The starting design was a nanobody that sat across the β-strands of the protein-export chaperone SecB from Enterococcus faecalis and reached along its C-terminal tail. Every structure and binding outcome here came from computation, and none was measured.

Target: MATITFKEYYLDKITYKENENYNQESENPLKISTNFNSDILFSKDNVLVSIEAELGDFGDEDCPFKLEVSLNGYFKYTVDKDDSNDVEQLKQLVTQNALAILYPYLRNVVSDVTLKSNRFPAYILPVMNIAELMKKKDSIKIYDIEDLKSND

Starting nanobody: EVQLVESGGGLVQAGGSLRLFCAASGFTFDRYLMAWLRQAPGKRREWVAYIYTPLFLFYADSVRDRFTISRDNAKNTVSLQMNSLKPEDTAIYFCAALPKFGRSLGRRELRPDHWGQGTQVTVSS

Predicted complex (target, then binder):
Amino acid sequence: MATITFKEYYLDKITYKENENYNQESENPLKISTNFNSDILFSKDNVLVSIEAELGDFGDEDCPFKLEVSLNGYFKYTVDKDDSNDVEQLKQLVTQNALAILYPYLRNVVSDVTLKSNRFPAYILPVMNIAELMKKKDSIKIYDIEDLKSND
Amino acid sequence: EVQLVESGGGLVQAGGSLRLFCAASGFTFDRYLMAWLRQAPGKRREWVAYIYTPLFLFYADSVRDRFTISRDNAKNTVSLQMNSLKPEDTAIYFCAALPKFGRSLGRRELRPDHWGQGTQVTVSS
Repeated sequence: MATITFKEYYLDKITYKENENYNQESENPLKISTNFNSDILFSKDNVLVSIEAELGDFGDEDCPFKLEVSLNGYFKYTVDKDDSNDVEQLKQLVTQNALAILYPYLRNVVSDVTLKSNRFPAYILPVMNIAELMKKKDSIKIYDIEDLKSND
Repeated sequence: EVQLVESGGGLVQAGGSLRLFCAASGFTFDRYLMAWLRQAPGKRREWVAYIYTPLFLFYADSVRDRFTISRDNAKNTVSLQMNSLKPEDTAIYFCAALPKFGRSLGRRELRPDHWGQGTQVTVSS
């Protein structure tokens, strides 16, 4: 069993640009694709998490904009020594929890930025198991500082 | 052009102190996790300490409580205060910048993006 403590997060990057190919006369619903990526760095009981969201596709005439957001989060975790038999499974569980904690903050940033455009309704990221979605898409990369290559 | 330039090395008696400095240029310093590594004669290079923020830093067990890493993002420097030095601390000390954090790395392995040329620390008994 692992206990995770969320220490802080901060915003790393936001870019917003309207889609020049957007069909203003379209009666179709707005289409906003989403794509997530994450890098996770473990250093014993410390975890640094990056989550990046890409919303929209300039090639879709029903997509009004493209938005990129990147957040960094800092966590600590503790484990029961007698229950820690599989280091890789533990890292997966800690990663799942950390992403679940960060995702609502990402949702808030996306809604705030899209609201400020004042041209379209705010886009609100759905409630979902973000860690499972990203795992199925192989969009999470886990690193450990002990695996740091010292050559070159 | 990216440069990491170490300084502050030298000869010191066991039990003494030294402060290493690393001056960085040519990249967005405040977004990198910065590290000190060292290589003793005939040994593999090993990591010593790293820092991203005051809340995210770490030390190797062999130097914990004796060494202190810090960074100054306004001056683009990282430093390593080394106290209670021992002969086994004798090594070439390297400053390194790990991959820029906050983006998908797309790499199979964790490897520094940039290295300095190193500064020699010699601790005599």

With each chain numbered sequentially, the binder's CDR2 laid Y52 and F56 against target L48, and F101 of CDR3 covered a patch around target L41 and L48. Further along CDR3, L110 nestled against target Y143, I145 and L148 and made a backbone hydrogen bond with target K149. Framework D61 added a salt bridge to target K44. This design was the first reference, the running best against which each variant was judged.

## Round 1: Y52T

Under the Y52T variant, interaction with the target was predicted to be favoured. The CDR2 tyrosine had rested on target L48, whereas threonine only grazed target Y10 and L48, and binder K100 gained contact with target D12. Perhaps the smaller side chain let the loops settle more comfortably. This variant became the reference.

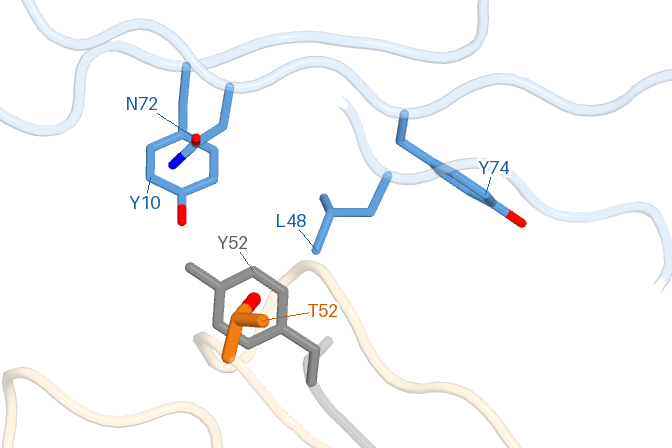
Y52T beside target Y10, L48, N72 and Y74, with the old side chain gray, the new one orange and target residues blue. In every panel, a dashed line is a polar contact in that particular model; the description keeps to bonds found in a majority of the models.

## Round 2: R103A

Against the target, R103A made for an essentially unchanged binder in the predictions. The CDR3 arginine had only brushed target D39 and E52, and alanine stayed just as peripheral, so the charge apparently contributed little. The mutation was not kept.

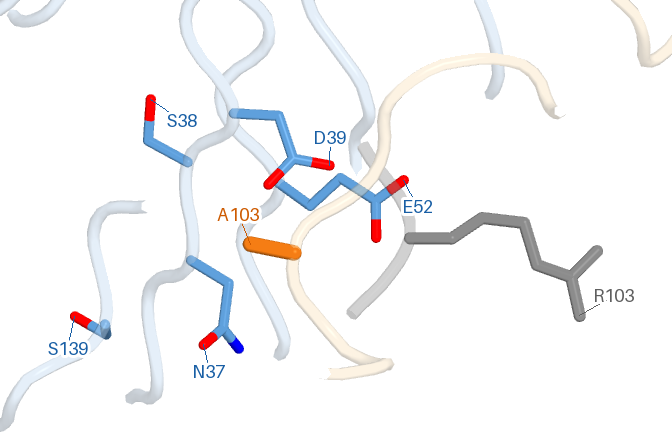
R103A near target N37, D39 and E52.

## Round 3: L110I

The L110I mutation severely compromised predicted affinity. This CDR3 leucine had fitted against target Y143, I145 and L148, and with isoleucine the binder could not be placed reliably. Branching next to the backbone may have spoiled that fit or the main-chain bond to target K149.

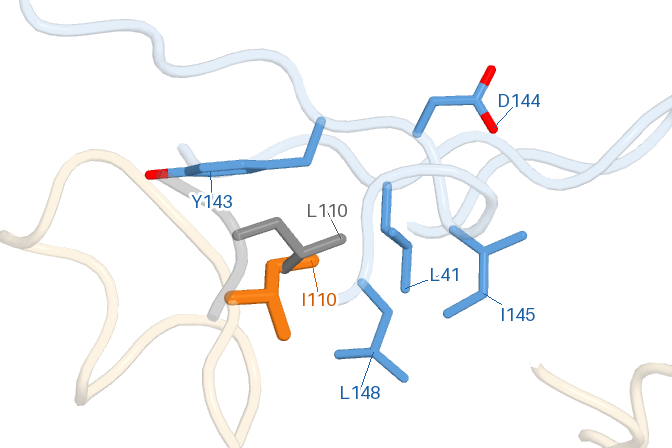
L110I among target L41, Y143, I145 and L148.

## Round 4: G102S/L105G/E109R

With G102S/L105G/E109R made in CDR3, the binder was expected to bind worse. Position 102 lost its backbone hydrogen bonds to target D39 and S50, and glycine at 105 gave up leucine's packing against target D39. R109 brought a positive charge beside target K149, whose backbone bond to binder L110 disappeared. Any of these could have contributed.

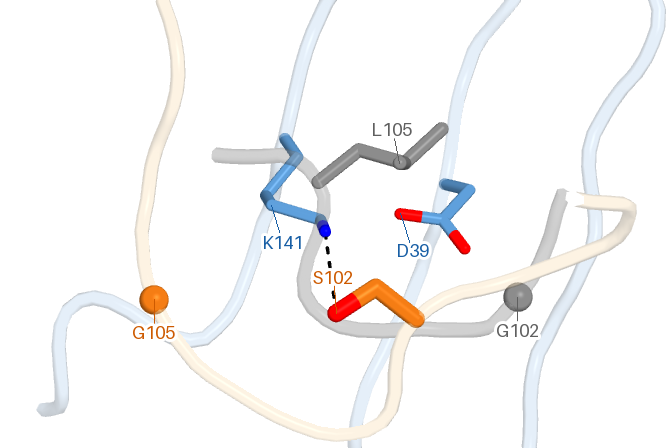
G102S and L105G near target D39 and K141, with the old binder laid onto the new pose.

## Round 5: T53V/L98F/G102L

Under T53V/L98F/G102L, the modelled interaction was disfavoured. V53 in CDR2 still met target Y10, and F98 in CDR3 still met target L148. L102 kept the backbone bond to target D39 and reached target Y143, but lost the bond to target S50, while binder F101 slid off target L41. That disturbance of CDR3 was a plausible cost, though no single mutation could be blamed.

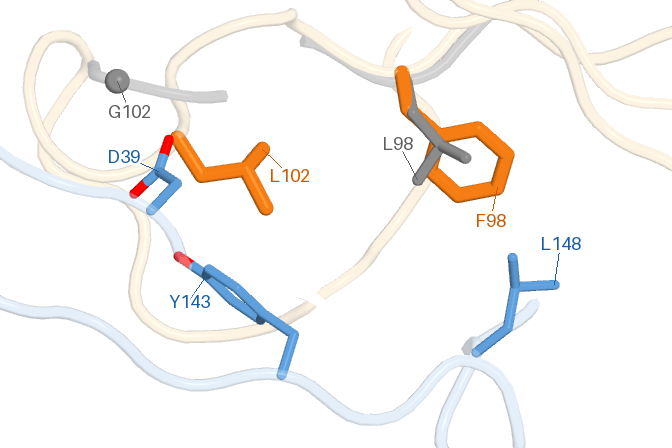
G102L and L98F with target D39, Y143 and L148, the old binder laid onto the new pose.

## Round 6: F58L

F58L made for a worse predicted binder. The CDR2 phenylalanine had spanned target N46 and Y74, and leucine reached only N46. Binder Y50 also lost its hydrogen bond to target S43, and binder L98 came off target L148, suggesting that the ring had helped seat this face of the nanobody.

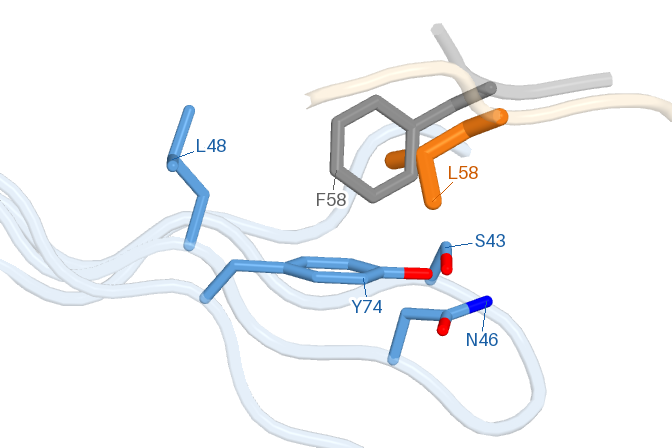
F58L beside target S43, N46, L48 and Y74.

## Round 7: Y50I/G102Y/L110D

The Y50I/G102Y/L110D mutations sharply reduced computed affinity, and no dependable binding mode emerged. In the reference, Y50 of CDR2 had lain against target L41, S43 and I145, and G102 had bonded through its backbone to target D39 and S50. Putting a carboxylate in the hydrophobic seat of binder L110 looked especially costly, but its effect was not isolated.

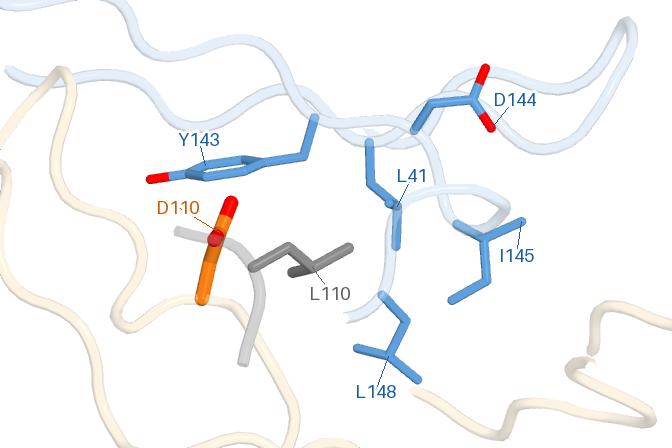
L110D among target L41, Y143, I145 and L148, with the variant laid onto the earlier design's pose.

## Round 8: L55Y/F58Y/R103V

Once L55Y/F58Y/R103V was made, the binder was predicted to bind far worse. Positions 55 and 103 had little contact before or after. In CDR2, Y58 left target N46 and Y74 for S43, K44 and I145 and hydrogen-bonded to target E146. Meanwhile binder W47 lost its own bond to that glutamate, and binder L37 and Y50 came off target L148 and L41, respectively. The new contacts apparently did not repay those losses.

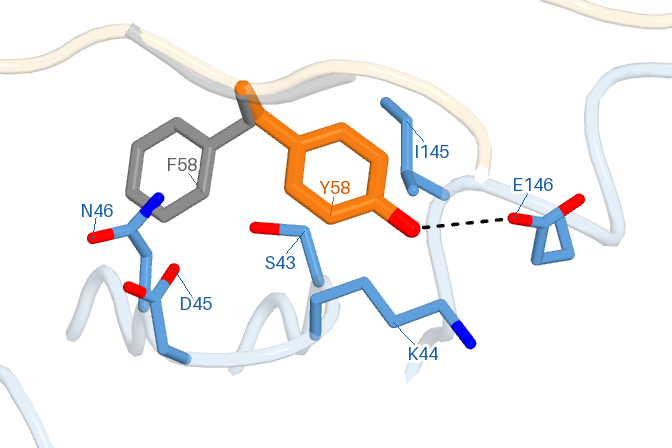
F58Y near target S43, K44, I145 and E146, with the old binder laid onto the new pose.

## Round 9: K100Y

Under the K100Y variant, the computed interaction was largely unaffected. The CDR3 lysine had formed a salt bridge with target D12, and tyrosine lay against the same aspartate and hydrogen-bonded to it. One polar contact seemed to substitute for the other, and the reference kept its lysine.

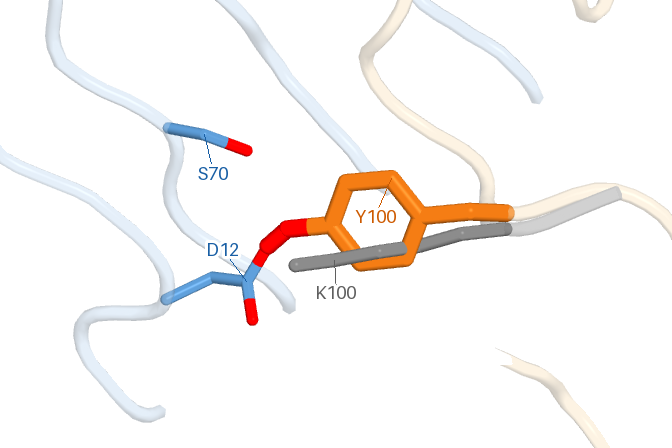
K100Y beside target D12 and S70.

## Round 10: G102S/E109N/R111D

Against the target, G102S/E109N/R111D made for a far worse predicted binder, with no trustworthy placement. In the reference's CDR3, E109 and R111 had both leaned on target K149, and R111 had hydrogen-bonded to the backbone of target S150. An aspartate at 111 might have been unwelcome beside the acidic tail, but there was no reliable geometry to confirm it.

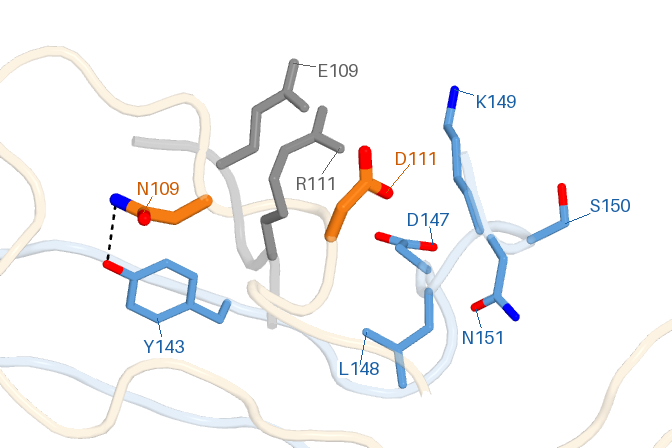
R111D and E109N near target D147, K149, S150 and N151.

## Round 11: L33D/L57P/R103A

The L33D/L57P/R103A mutations boosted predicted affinity. These positions, one in each CDR, had scarcely touched the target and made no lasting contact afterwards, but the whole binder shifted. Framework L37 and R45 engaged target S150 and framework W47 settled against target E146, while binder Y50 left target S43 and binder F58 left target Y74.

The gain therefore seemed indirect, perhaps arising from loop shape. R103A alone had been neutral, which left the other mutations or the combination as candidates. All were carried into the new reference alongside Y52T.

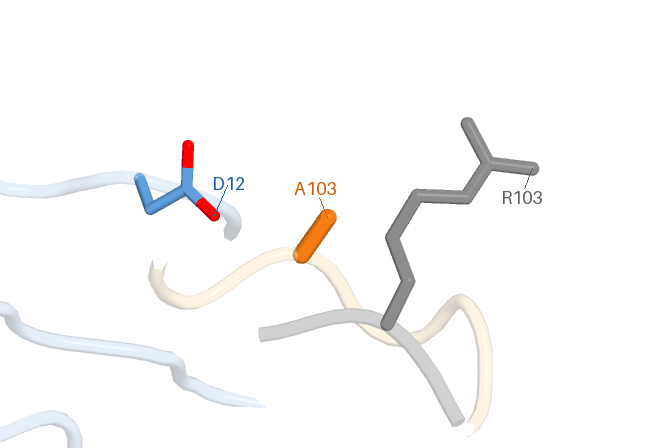
R103A and target D12, with the old binder laid onto the new pose.

## Round 12: F58T

With F58T made, the binder was expected to bind about equally well. In the shifted pose, the CDR2 ring had rested on target S43 and L48. Threonine kept the former contact and added a hydrogen bond to target N46, while binder L105 gained packing against target N37 and D39. The exchange seemed even, and F58 stayed.

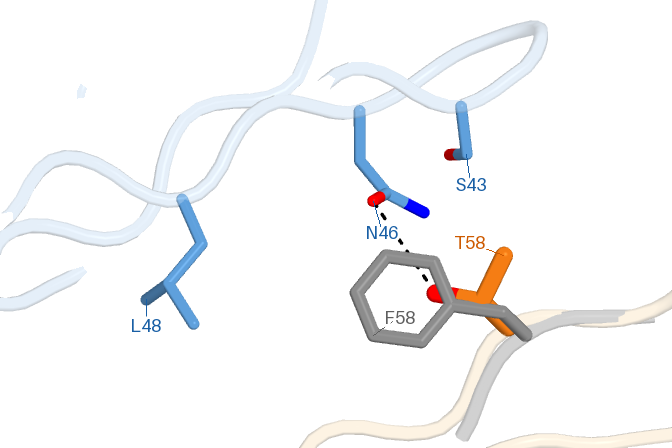
F58T beside target S43, N46 and L48.

## Round 13: G102S

Under the G102S variant, interaction was predicted to be strongly favoured. Since the shift, this CDR3 glycine had only skimmed target S50 and N72. Serine hydrogen-bonded to target D12, and binder F58 and F101 gained packing against target I145 and Y143, respectively.

The same mutation had appeared in the poorer variants of rounds 4 and 10, but with other changes, and starting from a pose in which glycine had backbone bonds to lose. Here it apparently added a polar contact at little cost, and the variant became the reference.

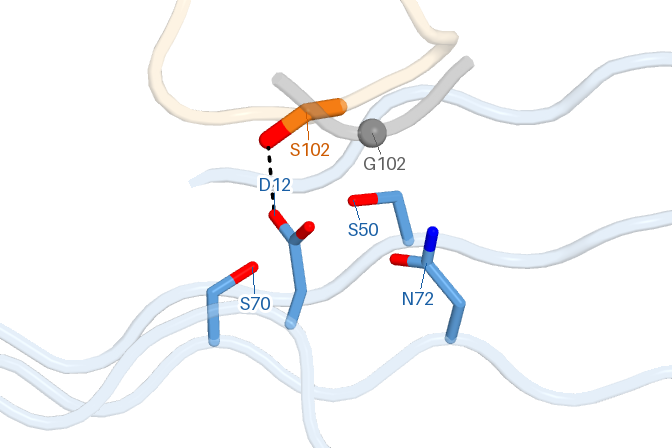
G102S near target D12, S50, S70 and N72.

## Round 14: F101L

F101L made for a worse binder in the modelling. The CDR3 ring had covered target D39, I40, L41, L48, S50 and Y143, with its backbone bonded to target N72. Leucine lost target I40, S50 and that bond, suggesting that hydrophobicity alone could not replace a broad aromatic face.

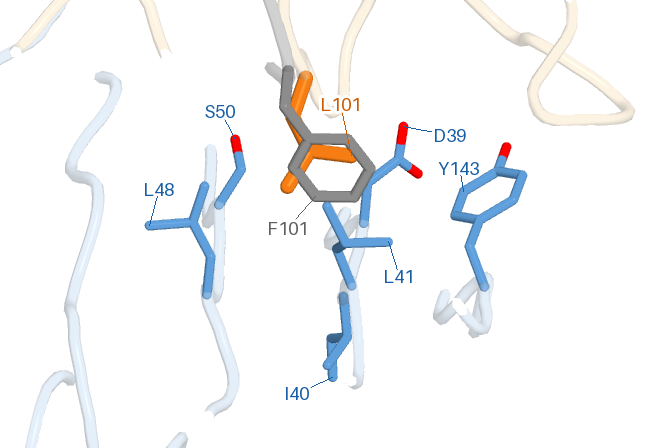
F101L against target D39, I40, L41, L48, S50 and Y143.

## Round 15: F56M

The F56M mutation spared predicted affinity. In CDR2, methionine retained the ring's contacts with target E8 and Y74 but not Y10, and the backbone of binder P57 gained a hydrogen bond to target Y74. A flexible hydrophobic side chain seemed sufficient here, though with no clear gain the reference stood.

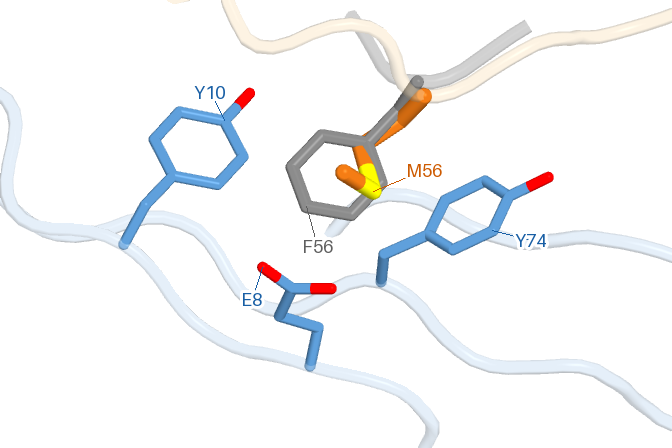
F56M beside target E8, Y10 and Y74.

## Round 16: F101T

When F101T was made, the binder was predicted to bind far worse. Threonine offered a hydrogen bond to target D39 in place of all the ring's packing. Next to it in CDR3, S102 lost its bond to target D12 and A103 lost its hold on target S50, so the ring had probably positioned its neighbours too.

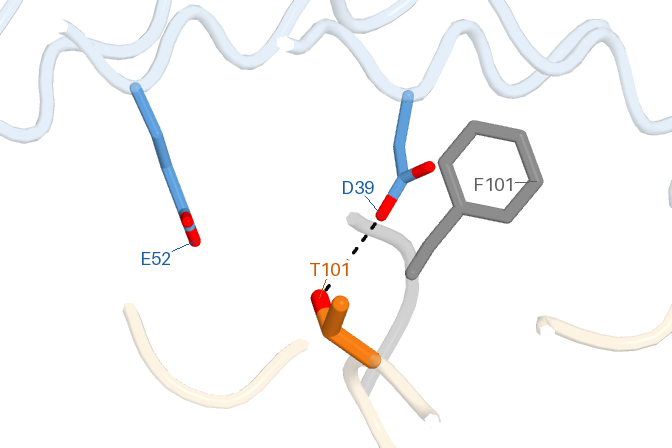
F101T near target D39 and E52, with the old binder laid onto the new pose.

## The final design and the target's preferences

The best design overall came from round 13. It carried L33D/Y52T/L57P/G102S/R103A and was predicted to bind far better than the start, through a confidently modelled interface.

Final nanobody: EVQLVESGGGLVQAGGSLRLFCAASGFTFDRYDMAWLRQAPGKRREWVAYITTPLFPFYADSVRDRFTISRDNAKNTVSLQMNSLKPEDTAIYFCAALPKFSASLGRRELRPDHWGQGTQVTVSS

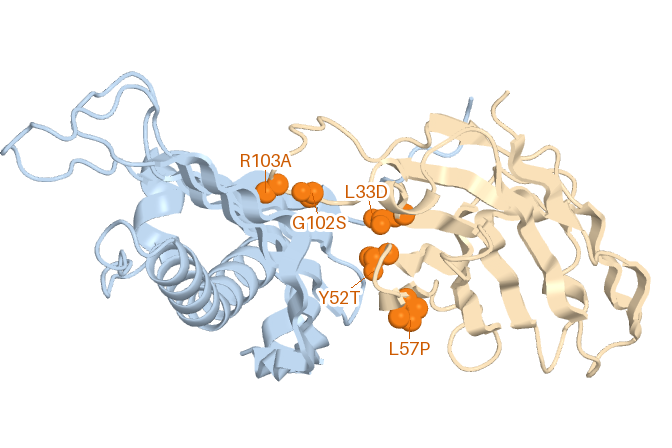
The whole final complex, with the target pale blue, the binder pale orange and side chains that differ from the start as orange spheres.

The predictions favoured a binder anchored by hydrophobic CDR3 residues: a broad phenylalanine at 101 over the strands around target L41 and L48, and a leucine at 110 against target Y143 and L148, its backbone paired with target K149. In the final pose they favoured hydrogen-bond donors facing target D12, supplied by binder K100 and S102, with a small A103 lying against target S50. Around this core, framework R45 and W47 held the target's tail, and framework D61 and R64 paired with target K44 and D45.

CDR2 allowed more latitude. Threonine was preferred to tyrosine at 52, and either phenylalanine or methionine served at 56. Position 58 accepted threonine in the later pose, although leucine had fared worse in the earlier one. The predictions argued most clearly against shrinking binder F101 or reshaping binder L110, even to isoleucine. More tentatively, since the evidence came from combined mutations, they argued against reversing the charges at binder positions 109 and 111, beside the target's tail.